# Nanobody substitutions at the interface with a *Nonomuraea aridisoli* phospholipase

Target, a phospholipase from *Nonomuraea aridisoli* (possibly one domain of it): MTACAPSTAAVASVASAVVESGHPSVAAVSSVRVVTMEQKLAALAVLTQPTTAGATTWRAAWERRASLTEFGFDWSSDLCSGAMDMPLTFDFRMPCRRHDFGYRNYRSVGRFAEHKARVDNAFLFDMRTVCARVKGVREATCRGIAWSYYQAVRRFGSLARNQDTARVPGV

Starting nanobody, numbered sequentially along the chain: QVQLVETGGGLVQPGGSLRLSCTASGFSVSDFPMTWYRQAPGKQRELVAVINPTNDSTNYTDSVRGRFTISRDNTKNMVYLQMNSLKPEDTAVYYCNVPFSGSWGQGTQVTVSS

Folding the sequences together gives this model.
Amino acid sequence: MTACAPSTAAVASVASAVVESGHPSVAAVSSVRVVTMEQKLAALAVLTQPTTAGATTWRAAWERRASLTEFGFDWSSDLCSGAMDMPLTFDFRMPCRRHDFGYRNYRSVGRFAEHKARVDNAFLFDMRTVCARVKGVREATCRGIAWSYYQAVRRFGSLARNQDTARVPGV
Amino acid sequence: QVQLVETGGGLVQPGGSLRLSCTASGFSVSDFPMTWYRQAPGKQRELVAVINPTNDSTNYTDSVRGRFTISRDNTKNMVYLQMNSLKPEDTAVYYCNVPFSGSWGQGTQVTVSS
Repeated sequence: MTACAPSTAAVASVASAVVESGHPSVAAVSSVRVVTMEQKLAALAVLTQPTTAGATTWRAAWERRASLTEFGFDWSSDLCSGAMDMPLTFDFRMPCRRHDFGYRNYRSVGRFAEHKARVDNAFLFDMRTVCARVKGVREATCRGIAWSYYQAVRRFGSLARNQDTARVPGV
Repeated sequence: QVQLVETGGGLVQPGGSLRLSCTASGFSVSDFPMTWYRQAPGKQRELVAVINPTNDSTNYTDSVRGRFTISRDNTKNMVYLQMNSLKPEDTAVYYCNVPFSGSWGQGTQVTVSS
């Protein structure tokens, strides 16, 4: 079996696992369970898509993060870190949280290099969603700042953390 | 290692001008968005200006638009902030930075006062 792309059934199973761990079930009333690495990677793939569905699913999981323990996700965030969280009053806190989620969890499983670009694209998608709610000429300013944040993480997101050792495997 | 050093601050009268300089090392300023921030006494740091690597598009906070100009010199690996028609409310420590770089310099003090 080749692993070129996850099957539709695998993607649906991961989405169900994410939703199920956020809602009560007969088993969930009394037990804690741990998923396989394959299930965790499939969940990460769903949660880091640069799409409305990906962002919405991630937001629902983030809201239930205290009870969503079987995946062992790192939900920590320093928001926009070395950038302003609300530049010119544009609120990029949730975009930065999802970006941190993608970075921290793909680093934790040793798959950061192969997923970084998609995680960064999801960041741009999320910031543009924020900007779409901004009225008038300020929308263009919001989109310009969003573009600068995206360009910075494309170049620095890997470099700022490990500038001399950007490709350190595993540990 | 990313390093940013700000110079060119000083005391200036209202209506005057200053040109701030930012010397960058560890990366090329032509490849990254470069940003000026300022922090006035008792206030939080705020974004002032940004210049993007693609087509050198710029963005400014409203209070400085039309008075301040961000630019860069790729040959010297430097970024500038030309500040004209300075007002007392522009008094602050000014910093250059790249979003998400994690590096901040000491900044340069600009004081606008009679």

All structures and effects described here are computed predictions that have not been checked by experiment.

## The CDR loops and the target helices

Candidate 1 combines Phe32Glu, Pro33Val, Pro99Met and Phe100Ile, and predicted binding is much weaker. In the starting design, binder Phe32 lies against target Arg155 and Phe156, and the two prolines meet target Ser148, Tyr149 and Ala152. Binder Phe100 sits among target Cys80, Ala83, Phe123, Tyr149 and Val153, with a backbone hydrogen bond to Gly82. The candidate has no reliable pose, but removing two aromatic rings from largely nonpolar surroundings is a plausible cause.

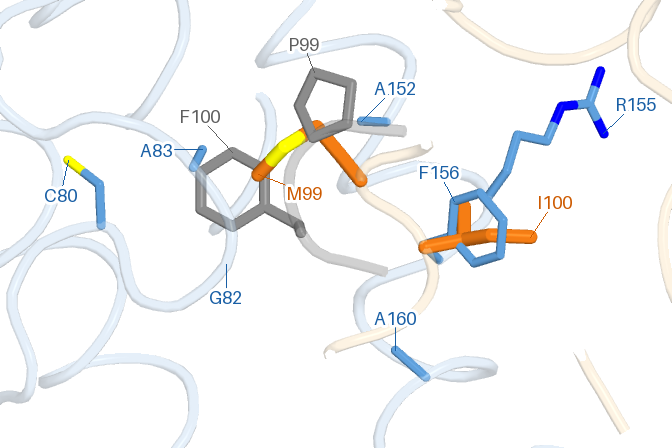
Phe100Ile and Pro99Met, overlaid on the earlier pose near target Cys80, Ala83 and Phe156, with old side chains gray, new ones orange and target residues blue. These views use one predicted model apiece and draw its polar contacts as dashes; the discussion ignores those that don't recur across predictions.

Candidate 2, with Asn59Phe and Ser101Tyr, is predicted to diminish binding sharply. Binder Asn59 originally contacts target Ile145, and Ser101 contacts target Phe156. Aromatic rings might seem suited to these hydrophobic partners, yet the model cannot place the candidate confidently. One or both rings may be too bulky.

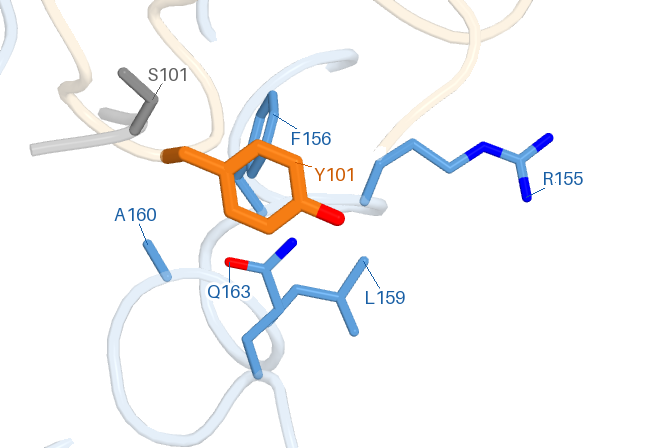
Ser101Tyr, overlaid on the earlier pose near target Arg155, Phe156 and Leu159.

With Pro53Gly, Asn97Leu, Pro99Val and Phe100Ile in candidate 3, predicted affinity decreases greatly. Binder Pro53 and Asn97 only graze target Gln151 and Gly82, respectively, so the larger contacts at stake belong to Pro99 and Phe100. No dependable pose emerges. Losing the ring at 100 may cost packing, and losing two prolines may loosen the loops.

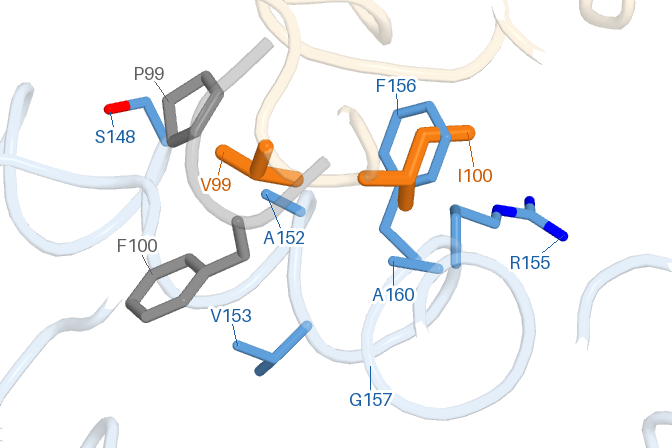
Phe100Ile and Pro99Val, overlaid on the earlier pose near target Ala152, Val153 and Phe156.

Candidate 4 pairs Pro53Asp with Ser101Trp, and predicted binding is weaker. It puts a charge where the binder brushes target Gln151 and a large indole where serine meets target Phe156. The pose is too uncertain to show which is responsible.

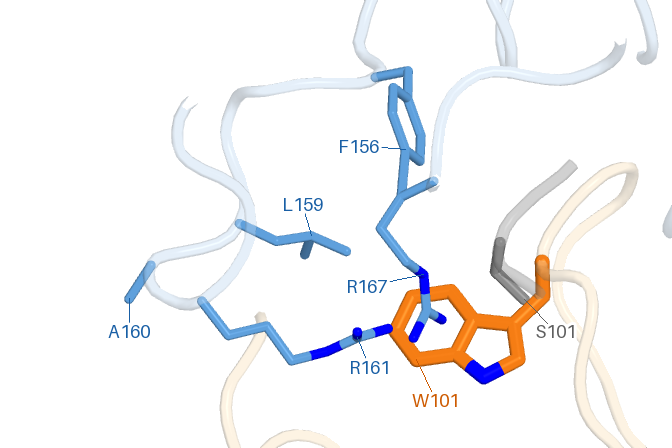
Ser101Trp near target Phe156, Leu159 and Ala160.

Predicted affinity falls steeply for candidate 5, which carries Phe27Ile, Phe32Trp, Asn52Lys and Pro99Gly. Binder Phe27 and Phe32 both rest on target Phe156 in the starting design, Pro99 rests on target Tyr149, and Asn52 skims target Gly144, Trp147 and Ser148. Reshaping both CDR1 rings could spoil the fit around target Phe156, although no trustworthy pose is available to confirm this.

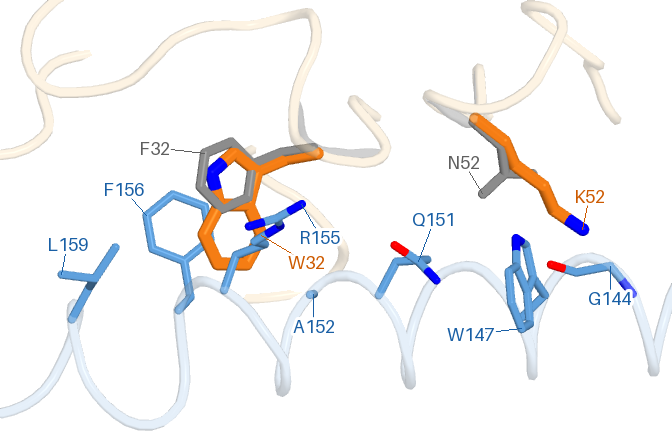
Phe32Trp and Asn52Lys, overlaid on the earlier pose near target Trp147, Arg155 and Phe156.

Candidate 6 introduces Phe27Glu, Pro53Leu, Asn59Gly and Ser101Arg, which together are predicted to diminish binding greatly. Two neighbors of target Phe156 become charged, and position 59 loses the side chain that met target Ile145. Charges beside a hydrophobic ring may be costly to desolvate, but the placement is again uncertain. The starting sequence remains the working design.

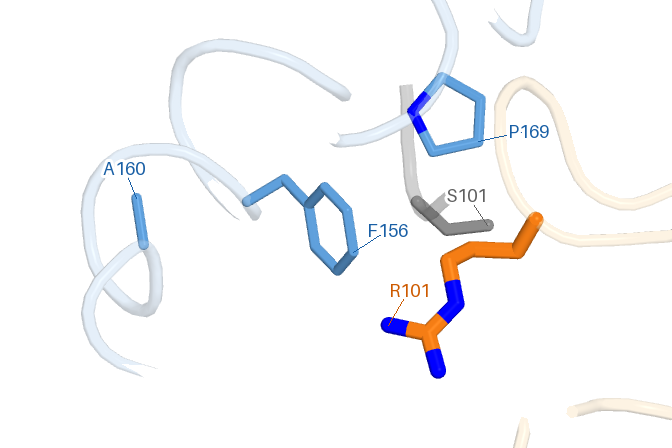
Ser101Arg near target Phe156, Ala160 and Pro169.

## The target Gly144 surface and the Gly82–Met84 loop

Candidate 7 combines Thr54Val and Asn97Lys, and predicted affinity increases. Binder Thr54 only brushes target Trp147, whereas Val54 settles against target Gly144 as the pose shifts. Glycine leaves an open patch on a helix, which a methyl group in place of a hydroxyl may cover more favorably. Lys97 makes no persistent target contact, where Asn97 grazed target Gly82, and binder Pro33 gains contact with target Tyr149. Neither substitution is isolated, and both pass into the working design.

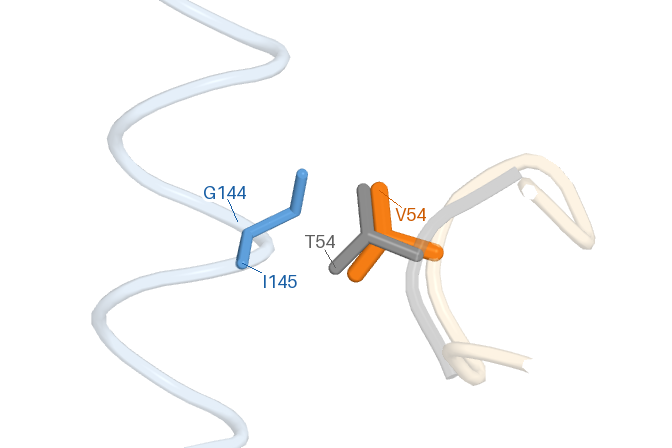
Thr54Val beside target Gly144 and Ile145, with the old binder overlaid on the new pose.

Candidate 8 adds Phe32Tyr, Pro33Ala, Val50Glu and Pro99Ala, a set predicted to boost binding greatly. Binder Tyr32 keeps the phenylalanine's contacts with target Gln151, Ala152, Arg155 and Phe156 and adds a hydrogen bond to Arg155. Val50 merely leans on target Met84, while Glu50 also contacts target Tyr149 and hydrogen-bonds to both that residue and the Met84 backbone.

The alanines make fewer or lighter contacts than the prolines. Ala33 keeps target Tyr149 but leaves Ser148, and Ala99 only grazes target Gly82 and Ala83. Elsewhere, binder Asn52 gains a hydrogen bond to target Ser148, Leu47 reaches target Ala83, and Asn59 reaches target Pro87. The gain may reflect polar bonds added around preserved packing, though no single substitution can be credited. All four enter the working design.

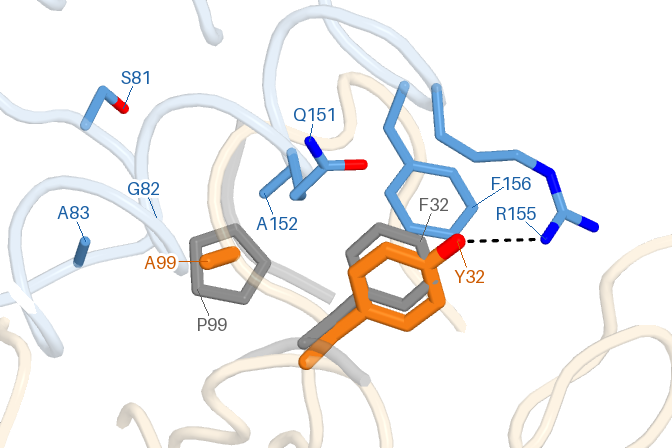
Phe32Tyr and Pro99Ala near target Gly82, Ala83, Arg155 and Phe156.

## CDR2 beside target Met84 and Tyr149

Glu50Asn and Lys97Val in candidate 9 leave predicted binding essentially unchanged. Binder Asn50 still contacts target Met84 but forms neither of the glutamate's hydrogen bonds. Val97 only brushes target Gly82, against which Lys97 rests in the working design. The Leu47 contact with target Ala83 and the Asn52 bond to target Ser148 also disappear. The contacts do not explain the neutral result, which cautions against treating these bonds as essential. The working design keeps Glu50 and Lys97.

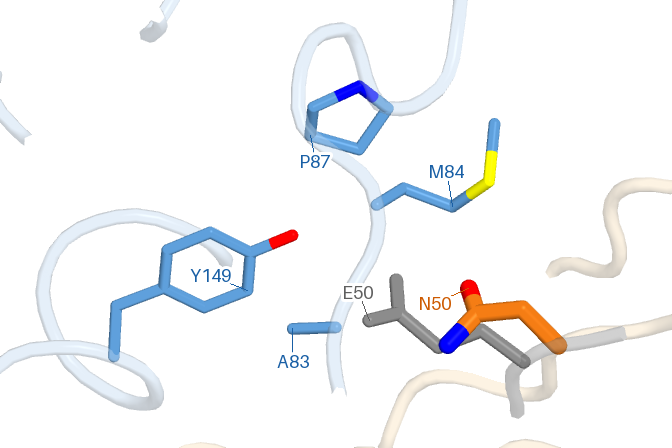
Glu50Asn near target Ala83, Met84 and Tyr149.

Candidate 10 carries Glu50Tyr and Asn52Arg, and predicted binding is far weaker. Binder Tyr50 retains contact with target Met84 and Arg52 with target Ile145, but the hydrogen bonds from both positions are gone. The pose shifts, separating binder Leu47, Pro53 and Val54 from target Ala83, Ser148 and Thr141, respectively. Since candidate 9 tolerates losing the same bonds, displacement by the larger side chains is the likelier explanation.

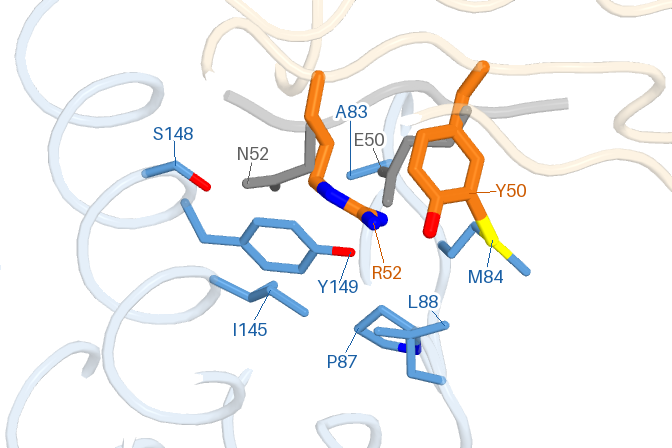
Glu50Tyr and Asn52Arg near target Met84, Ile145, Ser148 and Tyr149.

For candidate 11, with Glu50Ile, Thr58Val, Lys97Leu and Ser101Leu, predicted affinity decreases sharply. All four residues become aliphatic. Position 50 can no longer offer side-chain hydrogen bonds to target Met84 or Tyr149, while the other three had only modest contacts, with target Leu88, Gly82 and Phe156. No reliable pose identifies the cause, but added hydrophobicity alone does not appear to suit this surface.

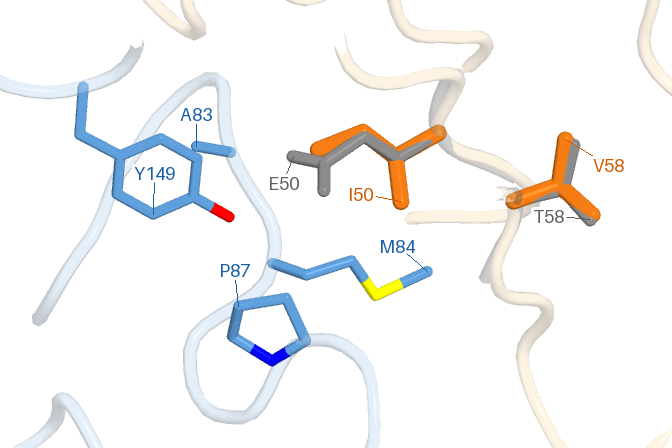
Glu50Ile and Thr58Val, overlaid on the earlier pose near target Met84, Pro87 and Tyr149.

## CDR1 and CDR3 around target Tyr149 and Phe156

Candidate 12 pairs Tyr32Gly with Ser101Trp and is predicted to diminish binding substantially. Binder Gly32 keeps none of the tyrosine's packing on target Gln151, Ala152, Arg155 and Phe156, nor its hydrogen bond. Trp101 lies against target Phe156, and binder Asp31 gains a salt bridge to target Arg155, while Val54 leaves target Thr141. The new contacts apparently fail to make up for the missing ring, although the tryptophan may carry a cost of its own.

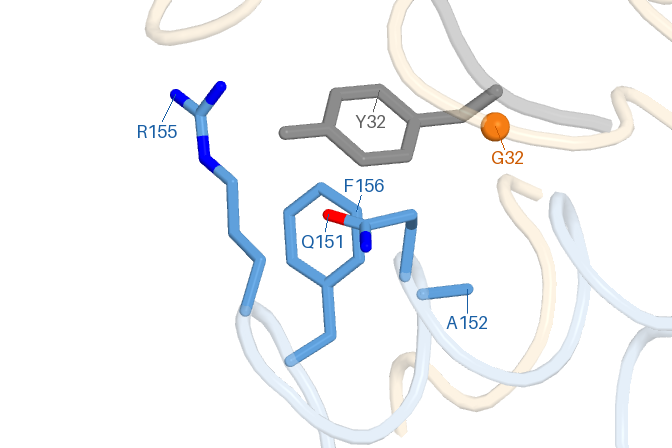
Tyr32Gly beside target Gln151, Ala152, Arg155 and Phe156.

Predicted binding is much weaker with Ala33Val, Thr35Tyr, Thr58Val and Phe100Trp in candidate 13. Three of these enlarge binder side chains: Ala33 against target Tyr149, Thr35 near target Gly82 and Ala83, and Phe100 in a pocket that includes target Cys96 in the working design. Crowding is plausible, though the model finds no convincing placement.

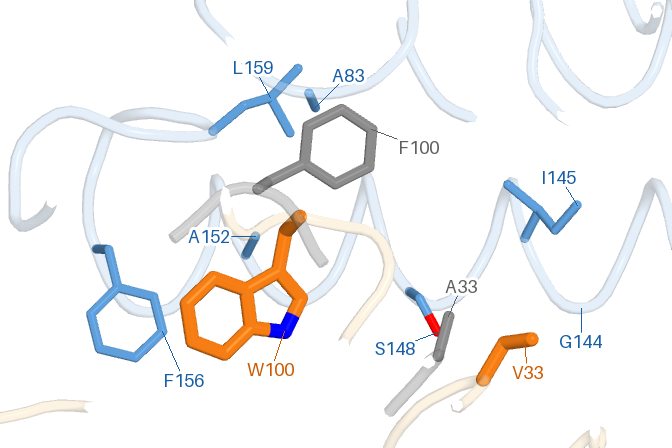
Phe100Trp and Ala33Val, overlaid on the earlier pose near target Ala83, Ser148, Ala152 and Phe156.

Candidate 14 contains Tyr32Lys, Glu50Tyr, Val98Tyr and Gly102Thr, and predicted affinity drops steeply. Lysine replaces the binder's ring with a positive charge next to target Arg155. Tyrosines add bulk at position 50, beside target Met84, and at 98, where valine meets target Phe156. Gly102 has no lasting target contact to lose. Repulsion or crowding could contribute, but the pose is unresolved.

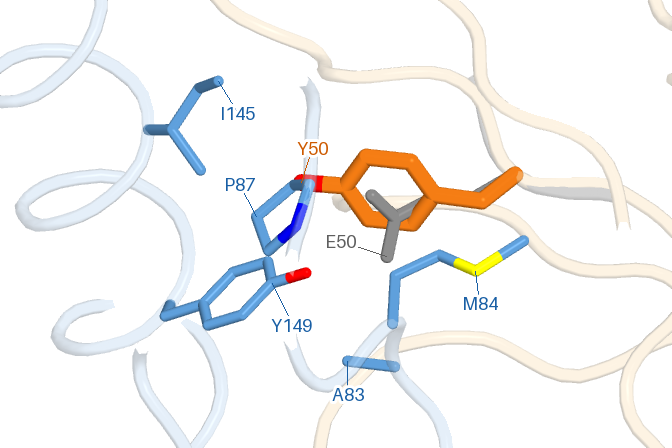
Glu50Tyr, overlaid on the earlier pose near target Met84, Ile145 and Tyr149.

Candidate 15 combines Glu50Asp and Phe100Ile, and predicted binding is far weaker. Aspartate keeps the charge but is one carbon shorter, so it may not reach target Tyr149 and the Met84 backbone. Isoleucine is hydrophobic but may not fill the pocket as a flat ring does. Every candidate with Ile100 lacks a dependable pose, including this one, though each also carries other substitutions.

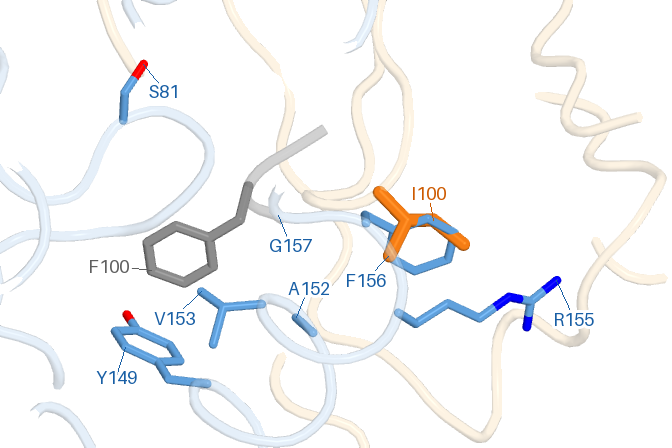
Phe100Ile, overlaid on the earlier pose near target Tyr149, Val153 and Phe156.

## The interface as a whole

The best design overall is candidate 8, which carries Phe32Tyr, Pro33Ala, Val50Glu, Thr54Val, Asn97Lys and Pro99Ala. Its interface is modelled with confidence, and its predicted binding is much stronger than that of the starting design.

Final sequence: QVQLVETGGGLVQPGGSLRLSCTASGFSVSDYAMTWYRQAPGKQRELVAEINPVNDSTNYTDSVRGRFTISRDNTKNMVYLQMNSLKPEDTAVYYCKVAFSGSWGQGTQVTVSS

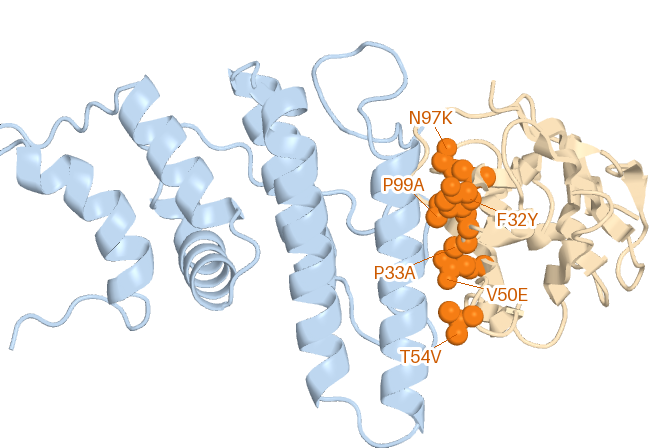
The whole final complex, with the target pale blue, the binder pale orange and side chains that differ from the start as orange spheres.

The predictions favor two aromatic anchors on the binder. Phe100 fills the pocket formed by target Cys80, Ala83, Cys96, Phe123, Tyr149 and Val153. Tyr32 covers target Gln151 and Ala152, hydrogen-bonds to Arg155, and joins binder Val2, Phe27 and Val98 around target Phe156.

In CDR2, they favor a compact nonpolar residue at 54 against target Thr141, Gly144 and Ile145, together with well-placed polar groups. These are Glu50 toward target Tyr149 and the Met84 backbone, Asn52 toward target Ser148, and Asn59 toward the target Leu88 backbone. Asparagine at 50 is tolerated alongside Val97. Alanine is accommodated at 33 and 99, and framework Tyr37 and Leu47 meet the target's Gly82–Met84 loop.

The predictions disfavor candidates that remove the ring at 27, 32 or 100, put tryptophan at 32 or 100, place tyrosine, isoleucine or aspartate at 50, or enlarge Ser101. Because every candidate changes several residues at once, these preferences are inferred from combinations.